Minibinder design against a Halobacteriales antitoxin

The binder covered a helical surface on the antitoxin component of a Halobacteriales toxin-antitoxin system. Acidic and basic side chains alternated across this surface, with a small nonpolar patch among them. Structures and binding outcomes alike came from computation, and none was measured.

Target sequence: MTDERYAAEELSEARRALADAEQPVEVGGSSGGIVNRLYYASFHAAQAALYVQGVDPGSHGAVRNRFGEEIVLDGDATREEGRLLTTLADLRRRADYGYDRIDADVTVLATRTENLVERMTTFVERTAEDADDE

Starting binder, 93 residues: SKELAKATADILKSYATKYDISDAIKAFKNMGLSPREVLDKLADALYEAEGGVDLFVNYDDDDNAVVSYKKDGKSKSITIPPEDQDEVLELLQ

Here is the predicted structure of the unmutated complex.
């Protein structure tokens, strides 16, 4: 199944992005860099969930919209996790332009992102197991 | 546009069998919340009050509100630009 394989690759990328954020959070690294890594971790986790549902959006905006429409609306991710994607996207956009300081607690954001990645891992594994039982 | 705001307000109204949307919007506005913040709180309040309705509000990179809902068992979305978000709230009052 190409869908399950793509989902596994996205989860691997999500965990790599989380790992890249972990050291700067611990040593007080740049908030912009941390938010960037957390955004990509959340994006890849959302993409993985969409892939296992047979959804392949064509853009970052489409991923976030379809995640809300397909995953959050069905209860497979929390409403707070859907809002996290938007929060990280907004913070990343501000950091990329270089004009705004980030006032977010990056330790809290990292914990929420880690929880999202873990929930999507479980969701993808459960969905793959249900397909194998067919 | 007026048609887009109307369609969105009708969607939100369709979920409110118990919840008083008009009073909730007045309360949220009295707290000084922006139209975006009011829409977010309203969607969450409807979800909680109406037993987990199929409604979720999110935002895109252009600050449009993306309202996700179900109709006839199918997931759908309607996208509301910032200039129409207050009009949605006015139609719900």
């Amino acid at each position: 199944m190409t869908d399950e394989r793509y989902a596994a690759e996205e989860l691997s990328e999500a965990r790599r992005a989380l790992a890249d954020a972990e050291q700067p959070v611990e040593v007080g690294g740049s908030s912009g860099g941390i938010v960037n890594r957390l955004y990509y971790a959340s994006f890849h986790a959302a993409q993985a969930a969409l892939y296992v549902q047979g959804v392949d959006p064509g853009s970052h905006g489409a991923v976030r919209n379809r995640f809300g429409e397909e995953i959050v609306l069905d209860g497979d991710a929390t409403r707070e996790e859907g809002r996290l994607l938007t929060t990280l996207a907004d913070l990343r956009r501000r950091a990329d332009y270089g004009y705004d300081r980030i006032d977010a607690d990056v330790t809290v954001l990292a914990t929420r992102t880690e929880n999202l990645v873990e929930r999507m891992t479980t969701f993808v594994e459960r969905t793959a197991e249900d397909a194998d039982d067919e | 546009s007026k048609e887009l705001a109307k369609a969105t307000a009708d969607i939100l109204k369709s979920y409110a069998t118990k919840y008083d949307i008009s009073d909730a919007i007045k309360a949220f506005k009295n707290m000084g919340l922006s139209p975006r913040e009011v829409l977010d709180k309203l969607a969450d309040a409807l979800y909680e009050a109406e037993g987990g309705v199929d409604l979720f509000v999110n935002y895109d990179d252009d600050d449009n509100a993306v309202v996700s809902y179900k109709k006839d068992g199918k997931s759908k979305s309607i996208t509301i630009p910032p200039e129409d978000q207050d009009e949605v709230l006015e139609l719900l009052q």

The binder presented its third helix and three strands to the site. From the first strand, F56 lay against target G68, V72, R79, G82 and R83. The helix faced target R79, R83 and D90, while the other strands reached target E69, L73 and D74. Each design was made from the working design, the best so far, which was initially this starting binder. All mutations were in the binder.

The first design combined D54N and N58S, and it was predicted to bind less favorably than the starting binder. N58, on the first strand, had hydrogen-bonded to target T86 and the backbone of G82. The shorter serine made neither bond, and binder Y59 lost its backbone bond to T86. In the preceding loop, residue 54 eased away from target L73. The missing bonds were a plausible cause, though the mutations were not separated.

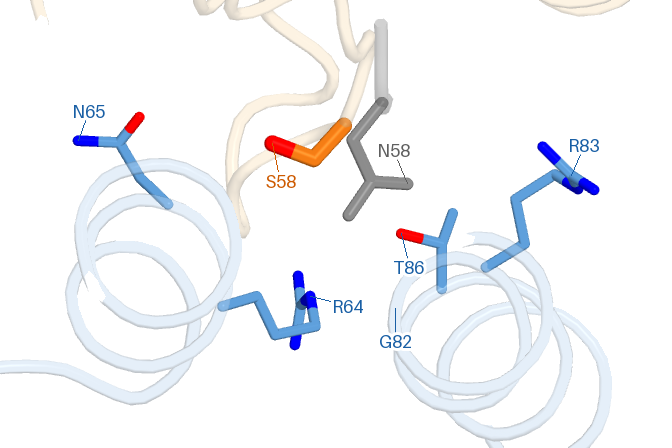
N58S beside target R64, N65, G82, R83 and T86, with the old side chain gray, the new one orange and target residues blue. These views use one predicted model apiece and draw its polar contacts as dashes; a bond that most other predictions lack is treated as absent in the text.

Y47W with L55A was a large predicted loss for binding. Y47, in the third helix, had rested on target R79, and L55, on the first strand, had bonded to that arginine through its backbone. The variant could not be placed on the target with confidence, so no contacts were available to show whether the larger ring or the shortened leucine mattered more.

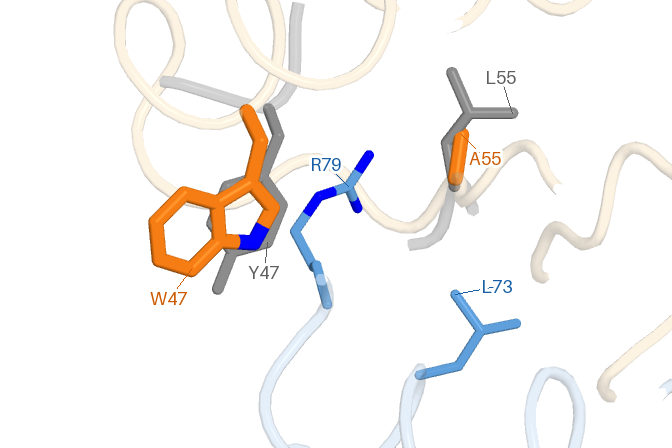
L55A and Y47W near target L73 and R79.

The predictions flagged F56M with K76T as a possible affinity loss. Methionine kept only target V72 and G82 from the phenylalanine's broad footprint, and the backbone bonds involving binder N58 and Y59 disappeared. A new backbone bond from T76 to target E69 and a salt bridge from binder D40 to target R83 did not compensate. A flexible chain probably covered this patch less well than a flat ring.

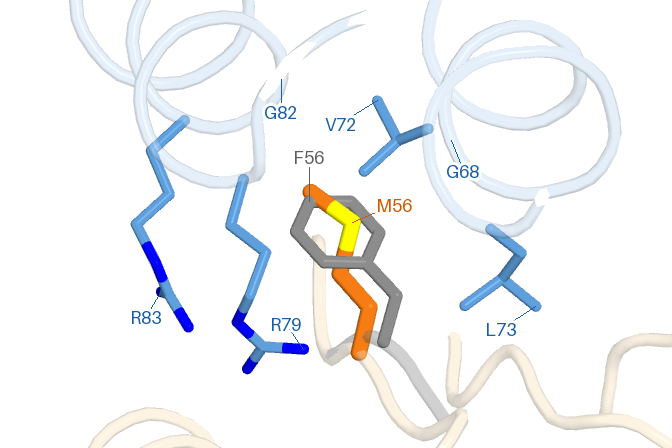
F56M among target G68, V72, L73, R79, G82 and R83.

Modelled with the target, the S77L variant bound about as favorably as the working design. On the third strand, leucine settled against target N65 and E69, where serine had only grazed E69. Nonpolar contact with such polar partners apparently offered little, and the mutation was not kept.

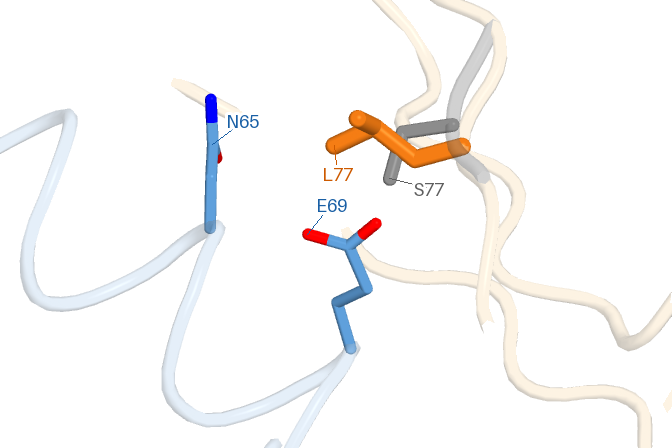
S77L beside target N65 and E69.

K76E was predicted to be binding-neutral. Both lysine and glutamate only brushed target E69, although neighboring binder S77 gained a hydrogen bond to it. Tolerance of a charge reversal suggested that this side chain lay outside the main interface.

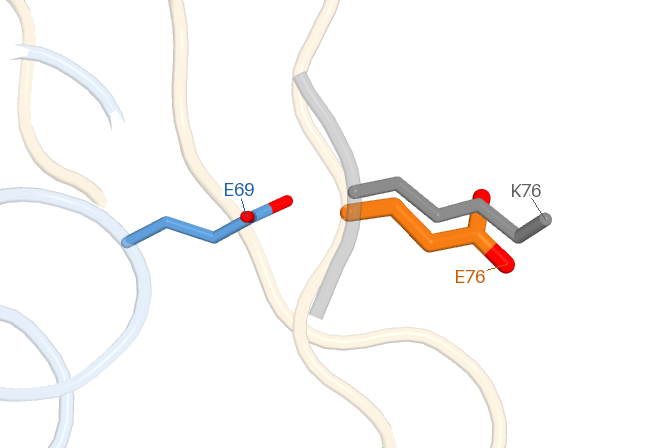
K76E near target E69.

For F56Y with Y69F, the computed flag was little or no change in affinity. Y56 kept the ring against target G68, V72 and R79 and added a hydrogen bond to the backbone of R83. Residue 69, on the second strand, stayed at the fringe of target L73. Binder S77 gained a bond to target E69, but binder R36 and Y59 lost their links to target D90 and T86. Gains and losses may have cancelled, and the starting binder stayed in place.

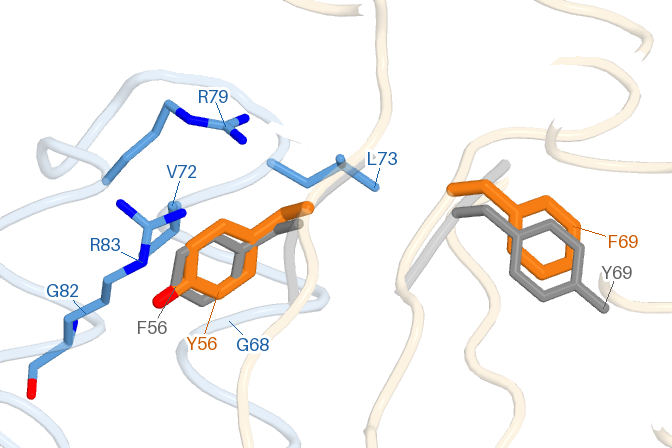
F56Y and Y69F with target G68, V72, L73, R79, G82 and R83.

The Y59K variant was predicted to bind more favorably than the working design. This first-strand tyrosine had made a backbone hydrogen bond to target T86. Lysine lay along T86 and formed a salt bridge with target D90, while binder R36 gave up its own bridge there. Binder S68 and S77 also engaged target L73 and E69. A long chain ending in a positive charge seemed well matched to a threonine beside an aspartate. Y59K became the working design.

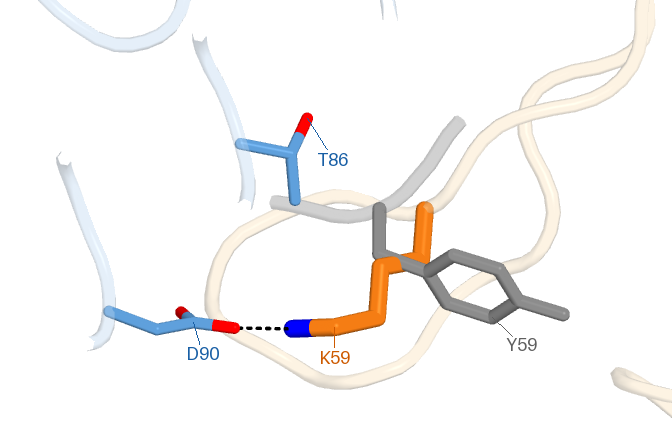
Y59K beside target T86 and D90.

Y47E with S77P was a large computed loss for binding. E47 stayed against target R79 and added a salt bridge to it, and binder D40 bridged to target R83. P77 still touched target E69 but lacked serine's hydrogen bond. Proline fits poorly in most strands, and glutamate offers less packing surface than tyrosine, so either could have outweighed the new charge pairs.

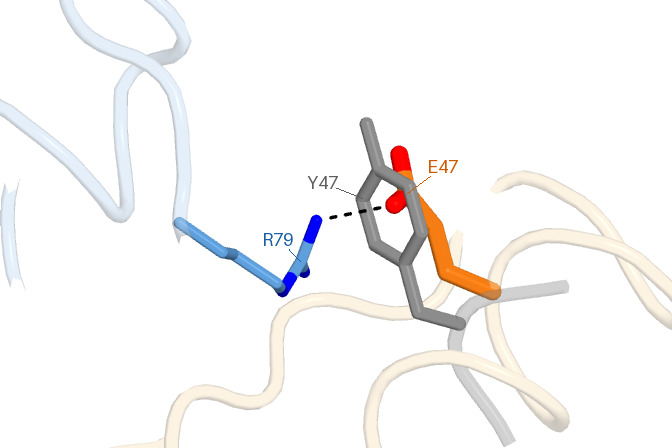
Y47E beside target R79.

D54V with N58Y drew a flag for a large predicted affinity loss. Residue 54 remained marginal to target L73. Y58 bonded to target N65 and leaned on T86, giving up asparagine's bonds to G82 and T86. The backbone bonds from binder L55 and V57 to target R79 and R83 also vanished, as did K59's packing on T86. The bulky ring may have pried the first strand away.

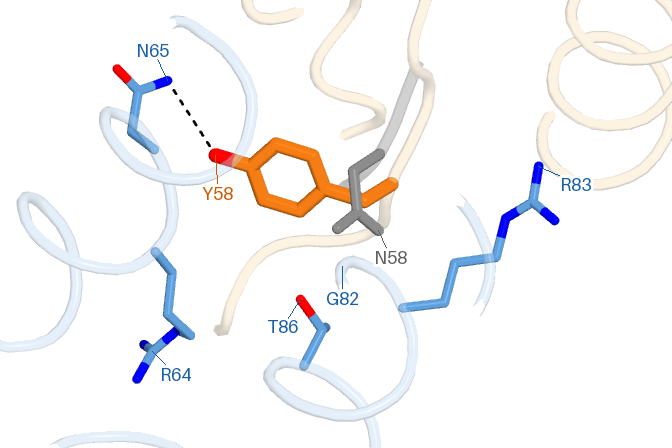
N58Y among target R64, N65, G82, R83 and T86.

The variant carrying D40S and K70P was predicted to bind far less favorably than the working design. D40, in the third helix, had only skimmed target R83, whereas K70, on the second strand, had covered target L73 and paired with D74. No reliable complex emerged. Proline would remove that charge pair and could distort the strand, making it the likelier, though unproven, cause.

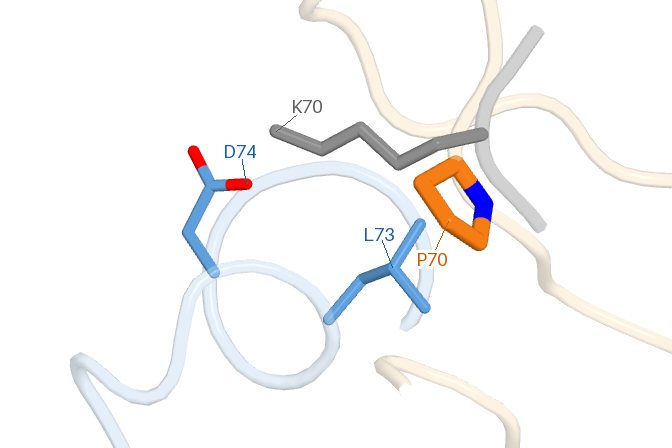
K70P laid onto the working design's pose, beside target L73 and D74.

K59Q was a predicted loss for binding. Glutamine preserved the packing on target T86 but could not form the salt bridge with D90, and binder S68 slipped off target L73. This single mutation supported the inference that positive charge at position 59 mattered beyond the packing.

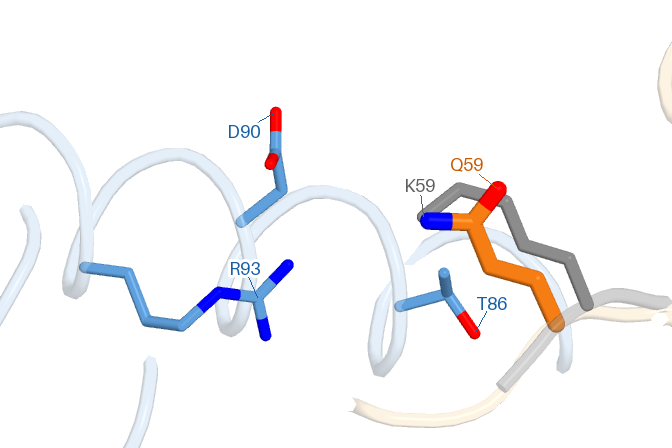
K59Q near target T86, D90 and R93.

The predictions flagged F56D with K59H as a possible large affinity loss, and gave no dependable placement on the target. Aspartate put a small charged group where a ring had covered target G68, V72 and G82. Histidine, shorter than lysine and mostly uncharged, was a poor substitute partner for target D90. Either change or both could have been responsible.

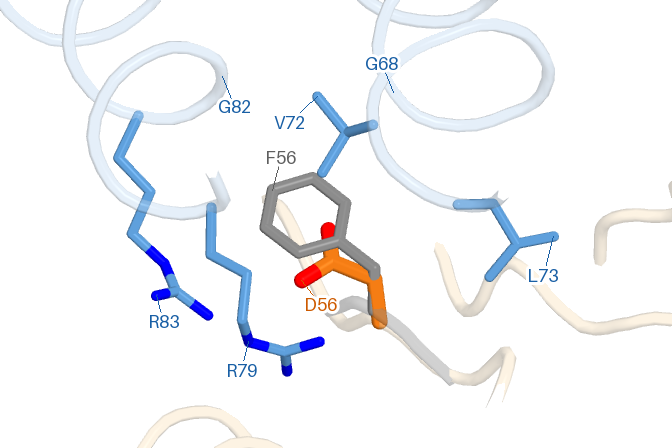
F56D laid onto the working design's pose, among target G68, V72, L73, R79, G82 and R83.

In the modelled complex, the K59R variant bound about as favorably as the working design. Arginine retained both the packing on target T86 and the bridge to D90. It also came close to the like charge of target R93, and binder D44 lost its bridge to target R79. Either basic residue appeared to serve, and lysine was retained.

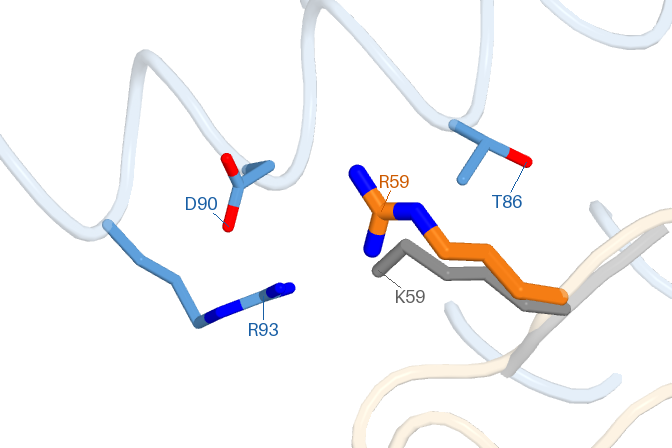
K59R near target T86, D90 and R93.

S75D was a large predicted loss for binding. On the third strand, serine had nestled against target E69 and hydrogen-bonded to its backbone. Aspartate lost both interactions and brought a negative charge close to target E70 and D74. Repulsion from this acidic cluster, together with the lost bond, probably explained the result.

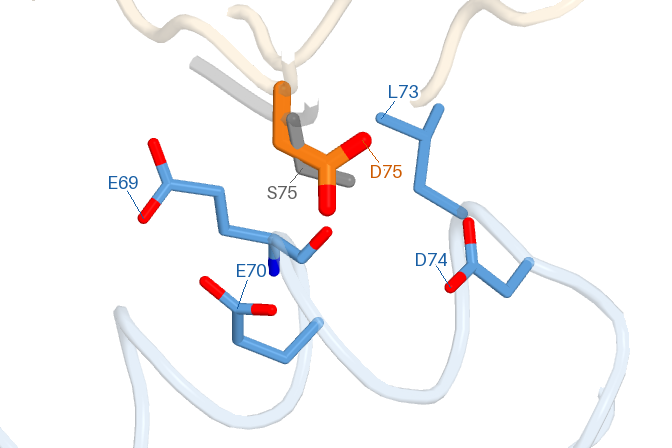
S75D beside target E69, E70, L73 and D74.

L55A with K59R was flagged as a possible loss of predicted affinity. A55 kept the backbone bond to target R79, and R59 still engaged target T86 and D90. Since K59R alone had been neutral, the result pointed to L55A. The contacts did not explain it, although leucine may have helped support the strand within the binder.

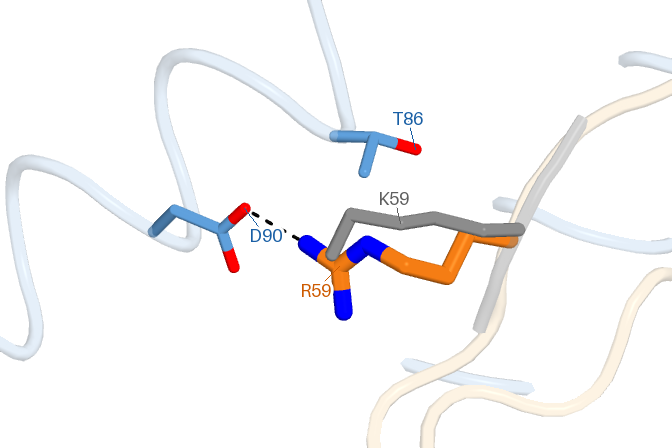
K59R beside target T86 and D90.

The L55Y variant was computed to bind far less favorably than the working design. Its backbone bond to target R79 survived, but binder V57 lost its backbone bond to target R83. With both a smaller and a larger replacement faring poorly, leucine's size and shape seemed important for positioning the first strand.

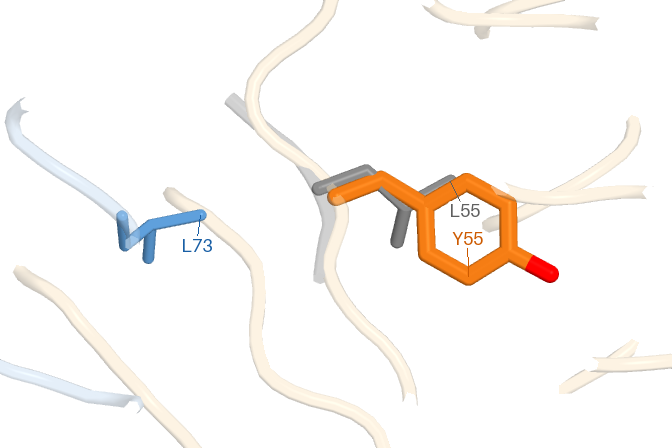
L55Y near target L73.

D40V with F56Y was a predicted gain for binding. Valine packed against target R83, which aspartate had scarcely reached, presumably using the nonpolar stem of the arginine. Y56 covered target G68, V72 and R79 and again bonded to the backbone of R83, while binder D44 lost its bridge to target R79. F56Y had been neutral in a different combination and D40V was never tried alone, so neither could be credited separately. Both were kept.

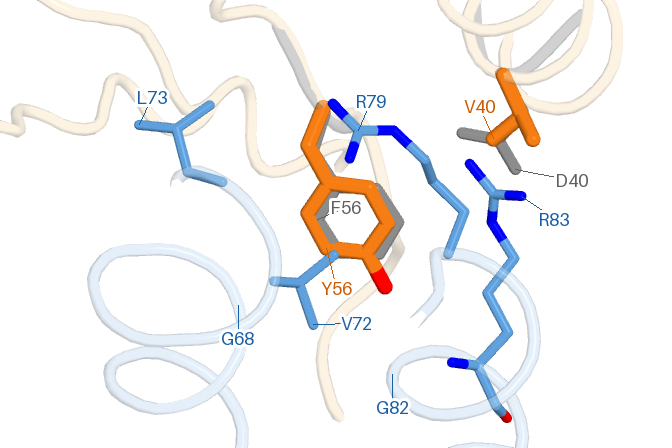
F56Y and D40V with target G68, V72, L73, R79, G82 and R83.

That design, carrying D40V, F56Y and Y59K, was the best overall. Its interface was modelled with confidence, and it was predicted to bind far more favorably than the starting binder.

Final binder: SKELAKATADILKSYATKYDISDAIKAFKNMGLSPREVLVKLADALYEAEGGVDLYVNKDDDDNAVVSYKKDGKSKSITIPPEDQDEVLELLQ

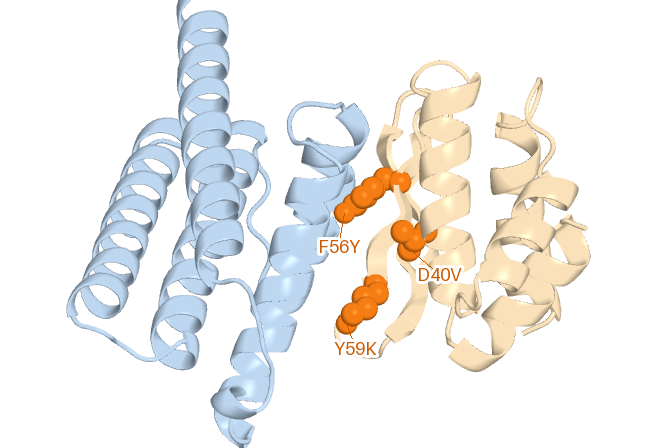
The whole final complex, with the target pale blue, the binder pale orange and side chains that differ from the start as orange spheres.

The predictions favored an interface built around the binder's first strand, with backbone bonds from positions 55 and 57 to target R79 and R83. They favored leucine at 55, an aromatic ring at 56 over target G68 and V72, asparagine at 58 for target G82 and T86, and lysine or arginine at 59 for target D90. Serine at 75 suited the acidic edge around target E69. The best design also placed V40 and D44 against target R83, Y47 on R79, D61 by R64 and R93, and K70 across L73 and D74, though those roles were not isolated.

The predictions disfavored acid at 75, loss of positive charge at 59 and resizing of 55. Less certainly, because the mutations came in pairs, they argued against a nonaromatic residue at 56, replacement of Y47 or N58, and proline in the strands. Extra contacts alone were no guarantee of better predicted binding, and the favored designs were those that kept the first strand seated on the target.